# Fitting a nanobody to a STAS domain

How does a binder grip a surface where exposed leucines lie among serines, histidines and aspartates? It must cover the greasy side chains while leaving polar groups, including a strand's backbone, with hydrogen-bond partners. This is the problem posed by a site on a STAS domain-containing protein from Umezawaea.

Target sequence: MLITSGADLLLSVDHTPTATIVTVSGELDATAAQDLEDHLDHVDTDRGVMVLDLTGVTFCDSVGLASLLDVNRRGIDLRVVGSRQVARTVTLAGMDSEVPLFGSVSDATGRRTRRLVPSP

Starting nanobody: QVQLVESGGGLVQAGGSLRLSCAASGFTDDNYGLGWYRQAPGKEREFVAAIRWSKGSTYYADSVKGRFTISRDNAKNTVYLQMNSLKPEDTAVYYCAVWYVVRSSPPEYNDYWGQGTQVTVSS

Backbone model:
């Protein structure tokens, strides 16, 4: 059995007034995605919004990505900023209507959660 | 105590180059990464580049790939960001930060950031 123990992810956490921003770099295979999910369970989301910045992800597979994106079931508002590789994987796996990627962290944090009160 | 000190920022014309440095101290092992964020006025900090210290693996945001190069000097405990073909949209405060190796790191995260260095790219 070959284990891809050399496929390390780097993670950085930034707690801002608008969101908790988790930035990820590296290769996001299924094993790495599981490791990342375990770490995300320990990240405090002060405002209930997490921005997952995957712009540093150089590779991902659809199984790992799908599992990671189900994090939203933990009762937080999860927003995703993708690299070109992540965007391509979402498209090839047919997830692009179900996982809208934001163009930047600022776009992800500038968007309101789904409004319950319409603007005039 | 981990300390990060950035330097190398300044004013440069579009198309020009700058080299940022991040001197790191206080680490007890080499099981970490260092990287750069940037923050333009009115925006959140965004990822620029990161390097895994022990392995030297490098990672870049799509917006800077091919223009910026991150590197390290182990003897000086310093990470560099070489920024070429600079554009006005690269104008920001650049921060050096610690990056944790997910598989190897404990779940406790300390926010170690430098003070930032201003990069201004004039058109």
């Amino acid at each position: 059995m070959l284990i891809t123990s050399g496929a390390d992810l780097l993670l950085s956490v930034d707690h801002t007034p608008t969101a908790t921003i988790v930035t990820v770099s590296g290769e996001l295979d299924a094993t790495a995605a599981q490791d990342l999910e375990d770490h995300l369970d320990h990240v405090d989301t002060d405002r209930g919004v997490m921005v997952l910045d995957l712009t540093g992800v150089t590779f991902c597979d659809s199984v790992g990505l799908a599992s990671l994106l189900d994090v939203n079931r933990r009762g937080i508002d999860l927003r995703v900023v993708g690299s070109r590789q992540v965007a391509r994987t979402v498209t090839l796996a047919g997830m692009d209507s179900e996982v809208p990627l934001f163009g930047s962290v600022s776009d992800a944090t500038g968007r309101r959660t789904r409004r319950l009160v319409p603007s005039p | 105590q981990v300390q990060l000190v950035e330097s190398g920022g300044g004013l440069v014309q579009a198309g020009g180059s700058l080299r940022l440095s991040c001197a790191a101290s206080g680490f007890t092992d080499d099981n970490y990464g260092l990287g750069w964020y940037r923050q333009a006025p009115g925006k959140e900090r965004e990822f620029v580049a990161a390097i895994r210290w022990s392995k030297g693996s490098t990672y870049y945001a799509d917006s800077v790939k091919g223009r910026f190069t991150i590197s390290r000097d182990n003897a000086k405990n310093t990470v560099y960001l070489q920024m070429n073909s600079l554009k006005p949209e690269d104008t920001a405060v650049y921060y050096c930060a610690v990056w944790y190796v997910v598989r190897s790191s404990p779940p406790e995260y300390n926010d170690y950031w430098g003070q930032g260095t201003q990069v201004t790219v004039s058109s």

All structures and binding outcomes here are computed, not measured. Residues are numbered sequentially along each chain, without an antibody numbering scheme.

## 1. Y100P and S105L

Q: What happens when proline and leucine enter the binder's third binding loop, CDR3?

A: The variant scores far below the start and is dropped. Originally, binder Y100 pairs its backbone with target L11, while binder S105 grazes target H39. No reliable complex emerges after the swaps. Proline lacks an amide hydrogen and may disrupt the pairing, though its effect is not isolated.

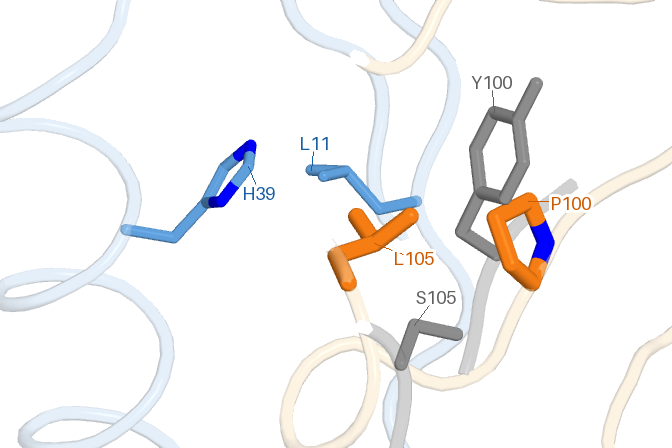
Y100P and S105L near target L11 and H39, with old side chains gray, new ones orange and target residues blue. Each close-up shows one of several predicted models, with close polar atoms joined by dashes; the discussion ignores those that don't recur across predictions.

## 2. Y59S and R103Y

Q: How does the binder fare with Y59S in CDR2 and R103Y in CDR3?

A: It is predicted to bind more weakly, so the start stands. The binder's Y59 ring lies against target L10, S25, G26 and T58. Serine instead hydrogen-bonds to the target's G56 backbone, and the binder shifts. Binder position 103 makes only glancing contact either way, so lost ring packing is the likelier cause.

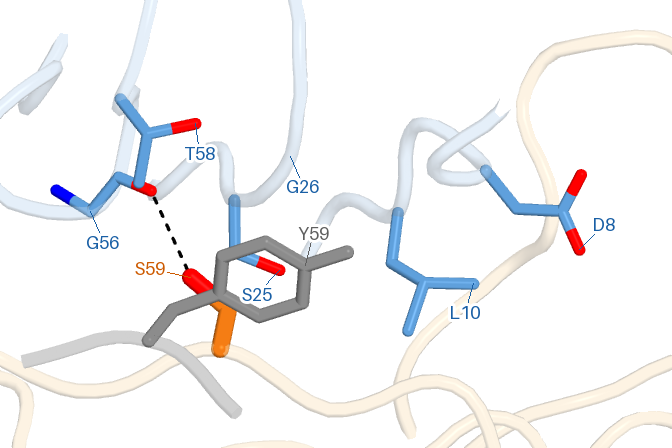
Y59S beside target L10, S25, G26, G56 and T58.

## 3. S105V and P107G

Q: What do S105V and P107G do in CDR3?

A: The variant scores about level with the start and is not kept. Binder position 105 still skims target H39, and the new glycine just reaches target H42. Both positions appear peripheral.

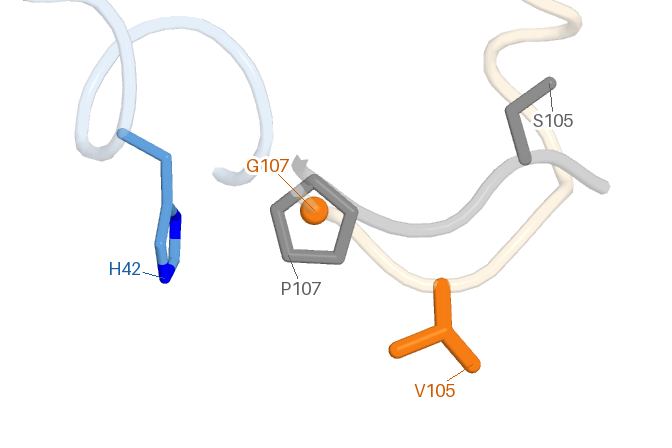
P107G and S105V, with target H42.

## 4. W99H and S104G

Q: What if two CDR3 residues shrink, through W99H and S104G?

A: Predicted binding tightens, making this the best design so far. Binder W99 spans target L10 through S12 and T23 through S25, whereas histidine covers just L10 and S12. Binder position 104, previously without a lasting contact, now hydrogen-bonds through its backbone to target H39. A smaller ring and a flexible glycine may let the loop settle, but neither swap can be credited alone.

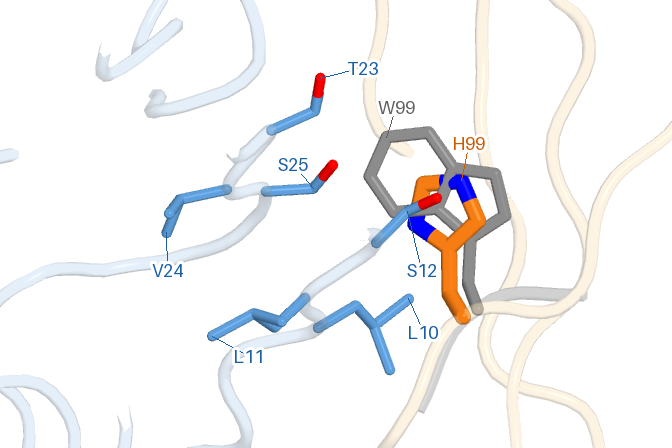
W99H against target L10 through S12 and T23 through S25.

## 5. R52A and Y109F

Q: What follows from removing a CDR2 charge with R52A and a CDR3 hydroxyl with Y109F?

A: Predicted binding hardly changes, and variant 4 stays. Binder position 52 loses its salt bridge to target D8 but still touches D8 and L10. Binder F109 gives up the hydrogen bond to target H39 while staying against L11, V13, H39 and V43. Neither polar link looks essential.

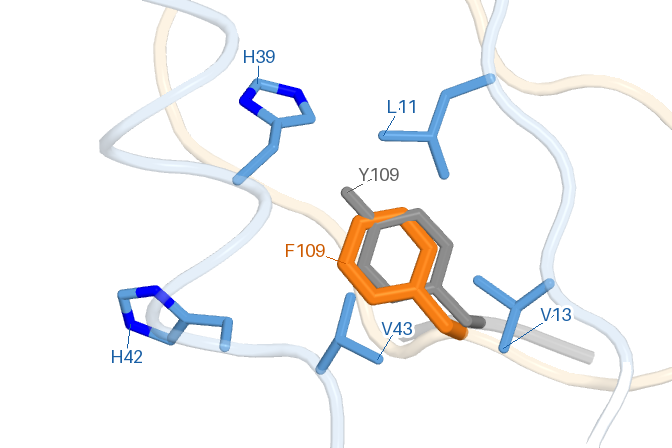
Y109F among target L11, V13, H39, H42 and V43.

## 6. A50S and V98Y

Q: How do A50S in CDR2 and V98Y in CDR3 compare with the best design so far?

A: The pair scores above it, and both carry forward. Binder A50 only brushes target L10 and S25, whereas serine hydrogen-bonds to S25. Binder position 98 remains at the fringe of target L11 and S12, and binder D111 gains a hydrogen bond to target H15. Matching small hydroxyls plausibly helps, although V98Y may contribute indirectly.

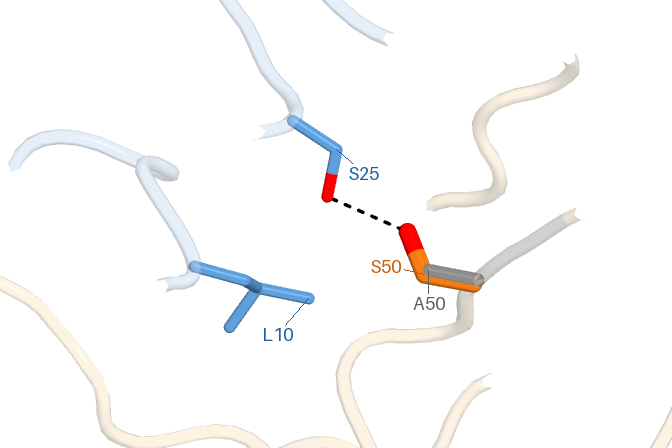
A50S near target L10 and S25.

## 7. S50K and Y109F

Q: What happens when S50K in CDR2 accompanies Y109F?

A: This variant scores far below variant 6 and is discarded. The swaps remove the hydroxyls that bond to target S25 and H39, and the binder cannot be placed with confidence. Since Y109F is tolerated in variant 5, suspicion falls on fitting a long, charged lysine into serine's space.

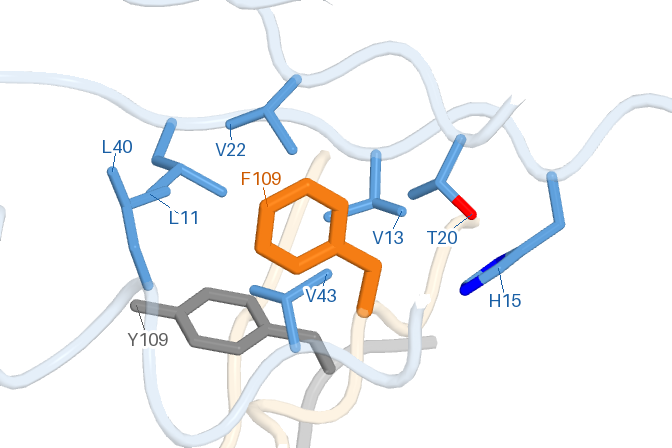
Y109F laid onto the earlier design's pose, near target L11, V13, L40 and V43.

## 8. R52H and S105Y

Q: What comes of adding rings, with R52H in CDR2 and S105Y in CDR3?

A: The variant is predicted to bind more tightly and becomes the best design so far. Binder H52 keeps arginine's contact with target L10 but loses the salt bridge to D8. Binder Y105, like serine, only grazes target H39. These contacts do not explain the gain.

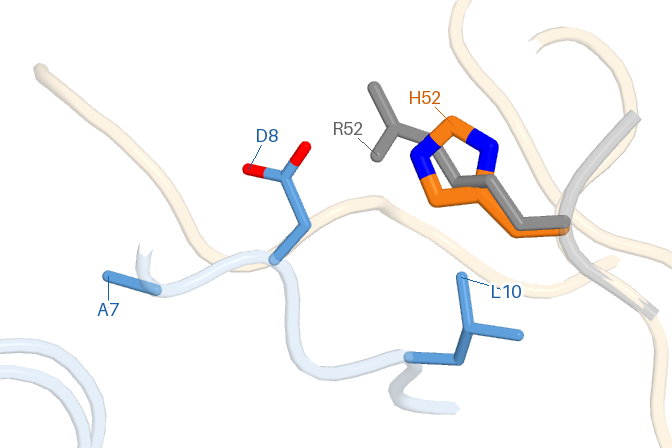
R52H beside target A7, D8 and L10.

## 9. Y100F and Y109W

Q: How does CDR3 respond to exchanging aromatics through Y100F and Y109W?

A: Predicted binding weakens, so variant 8 remains. Binder F100 preserves the backbone pairing with target L11. Binder W109 covers the same target residues as tyrosine but loses the hydrogen bond to H39. That loss is tolerated in variant 5, so tryptophan's bulk or the missing hydroxyl at binder position 100 may matter more.

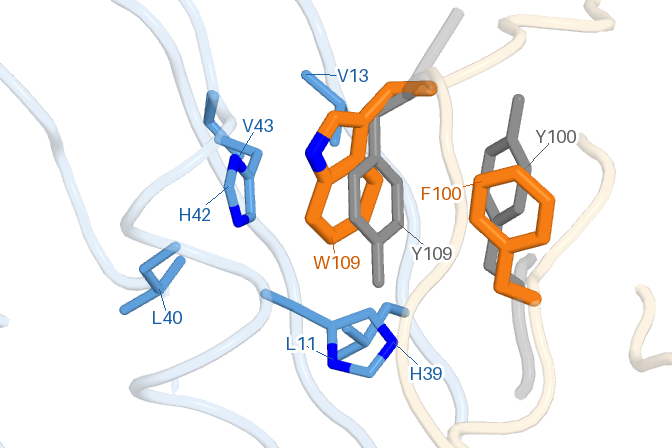
Y109W and Y100F with target L11, V13, H39 and V43.

## 10. V101F and D111L

Q: What if CDR3 becomes greasier through V101F and D111L?

A: The result scores far below variant 8 and is rejected. Beforehand, binder V101 lightly touches target L9, L10 and H39, while binder D111 hydrogen-bonds to the side chain and backbone of target H15, despite the like charge of target D14 nearby. Leucine's side chain cannot make those bonds, and phenylalanine may crowd the loop. With no dependable structure, both explanations remain inferences.

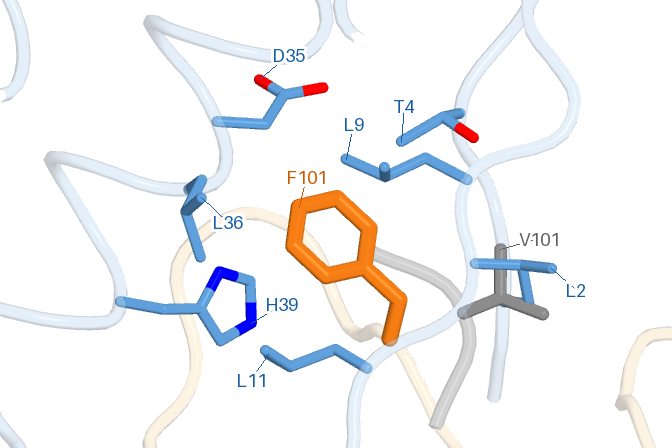
V101F near target L9, L11, D35, L36 and H39.

## 11. S50D and Y59P

Q: What do S50D and Y59P do in CDR2?

A: They score far below the best design so far, and neither is kept. Binder S50 and Y59 both meet target S25 before the swaps, and afterward no convincing complex forms. Aspartate may bury an unpaired charge, while proline removes the aromatic ring and could distort the binder's strand.

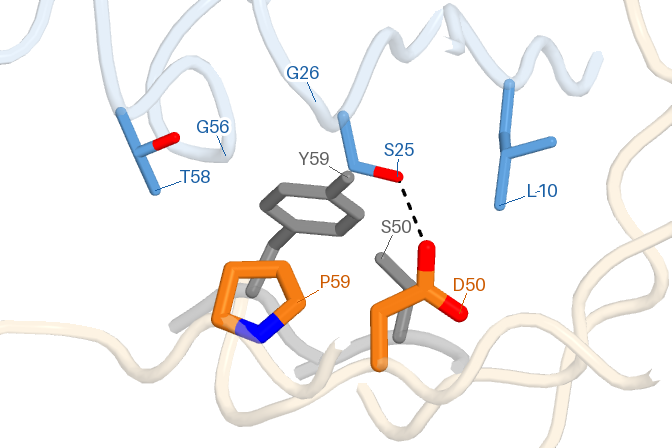
Y59P and S50D with target L10, S25, G26 and T58.

## 12. K55A and Y109R

Q: What if a positive charge leaves CDR2 through K55A and enters CDR3 through Y109R?

A: Predicted binding is about the same, leaving variant 8 in place. The binder loses K55's salt bridge to target D8, and R109 holds none of tyrosine's contacts. However, binder Y100 now rests against target L11 and V13 and hydrogen-bonds to H39, apparently taking over much of Y109's job.

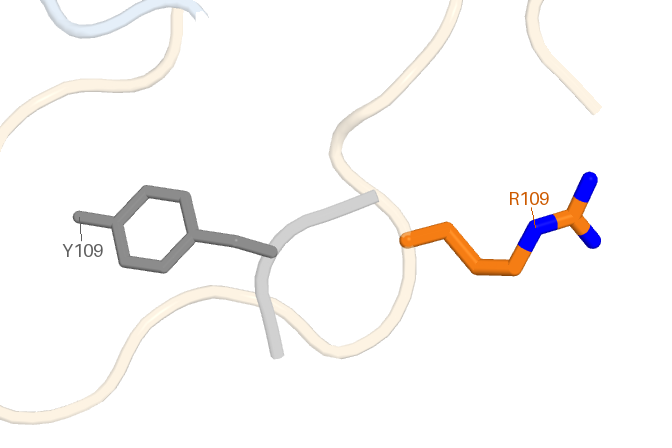
Y109R, with the old binder laid onto the new pose and no target residue close enough to draw.

## 13. Y100F and V102E

Q: How does Y100F fare alongside its CDR3 neighbor V102E?

A: The variant scores below variant 8 and is set aside. Backbone pairing with target L9 and L11 survives. Binder E102 keeps valine's contacts but brings negative charge close to target D35, which also gains a salt bridge to binder R103. Repulsion may contribute, but Y100F appears in variant 9 too and could be responsible.

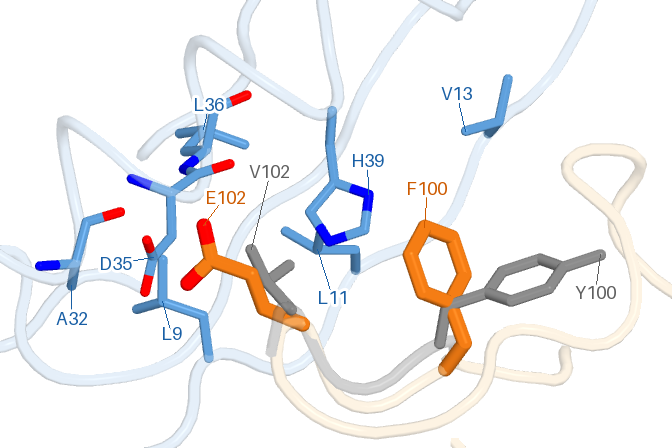
V102E and Y100F among target L9, L11, D35, L36 and H39.

## 14. G33F and H99L

Q: What results from G33F in CDR1 with H99L in CDR3?

A: Predicted binding is far weaker, and both swaps are dropped. In variant 8, binder G33 sits just within reach of target L10, and binder H99 covers target L10, L11 and S12. The new variant has no trustworthy placement. Phenylalanine may not fit where glycine does, or leucine may poorly replace a flat, polar ring.

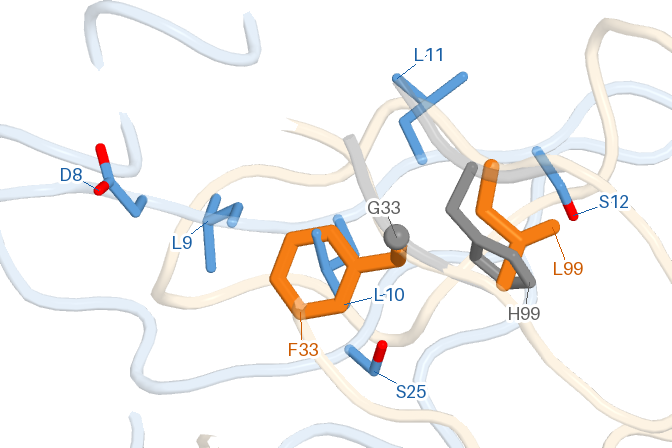
H99L and G33F laid onto the earlier design's pose, near target L10, L11 and S12.

## 15. K55E and Y105H

Q: What follows from reversing a CDR2 charge with K55E, alongside Y105H in CDR3?

A: The variant roughly ties with variant 8 and is not adopted. Binder E55 touches target A7 and faces a like charge at D8, where lysine makes a salt bridge. Binder position 105 still skims target H39. Once again the bridge seems dispensable, perhaps because water screens these charges.

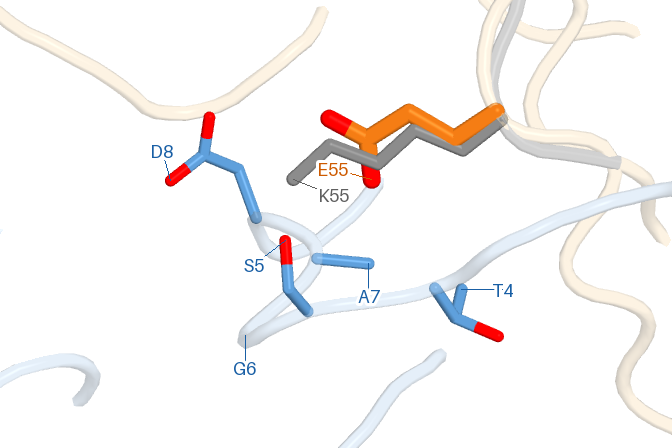
K55E beside target G6, A7 and D8.

## What this target wants

Variant 8 is the best overall and scores far above the start. It carries A50S, R52H, V98Y, W99H, S104G and S105Y, and its complex is confidently predicted.

Final sequence: QVQLVESGGGLVQAGGSLRLSCAASGFTDDNYGLGWYRQAPGKEREFVASIHWSKGSTYYADSVKGRFTISRDNAKNTVYLQMNSLKPEDTAVYYCAYHYVVRGYPPEYNDYWGQGTQVTVSS

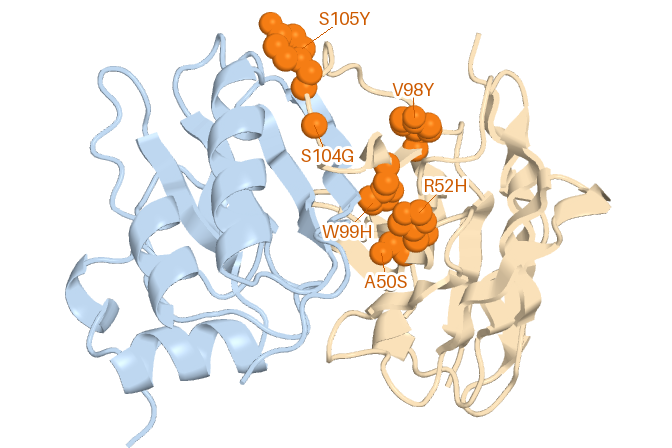
The whole final complex, with the target pale blue, the binder pale orange and side chains that differ from the start as orange spheres.

The predictions favor a CDR3 whose backbone at Y100 and V102 pairs with target L11 and L9, with a tyrosine, usually binder Y109, covering target L11, V13 and H39. They also favor histidine at binder position 99 together with glycine at 104, and retaining D111 opposite target H15.

In CDR2, the preferred pattern is a small hydroxyl at 50 facing target S25, histidine at 52 against target L10, and an aromatic ring at 59. Binder framework residues Y37, E44, R45, F47 and W113 extend the modelled interface, though no variant tests them. Salt bridges to target D8 appear optional, and binder position 105 accepts varied side chains.

The predictions disfavor variants with proline at binder position 59 or 100, charge at 50, phenylalanine at 33, 100 or 101, leucine at 99 or 111, glutamate at 102, or tryptophan at 109. Because every swap comes with a partner, each of these single-position lessons remains an inference.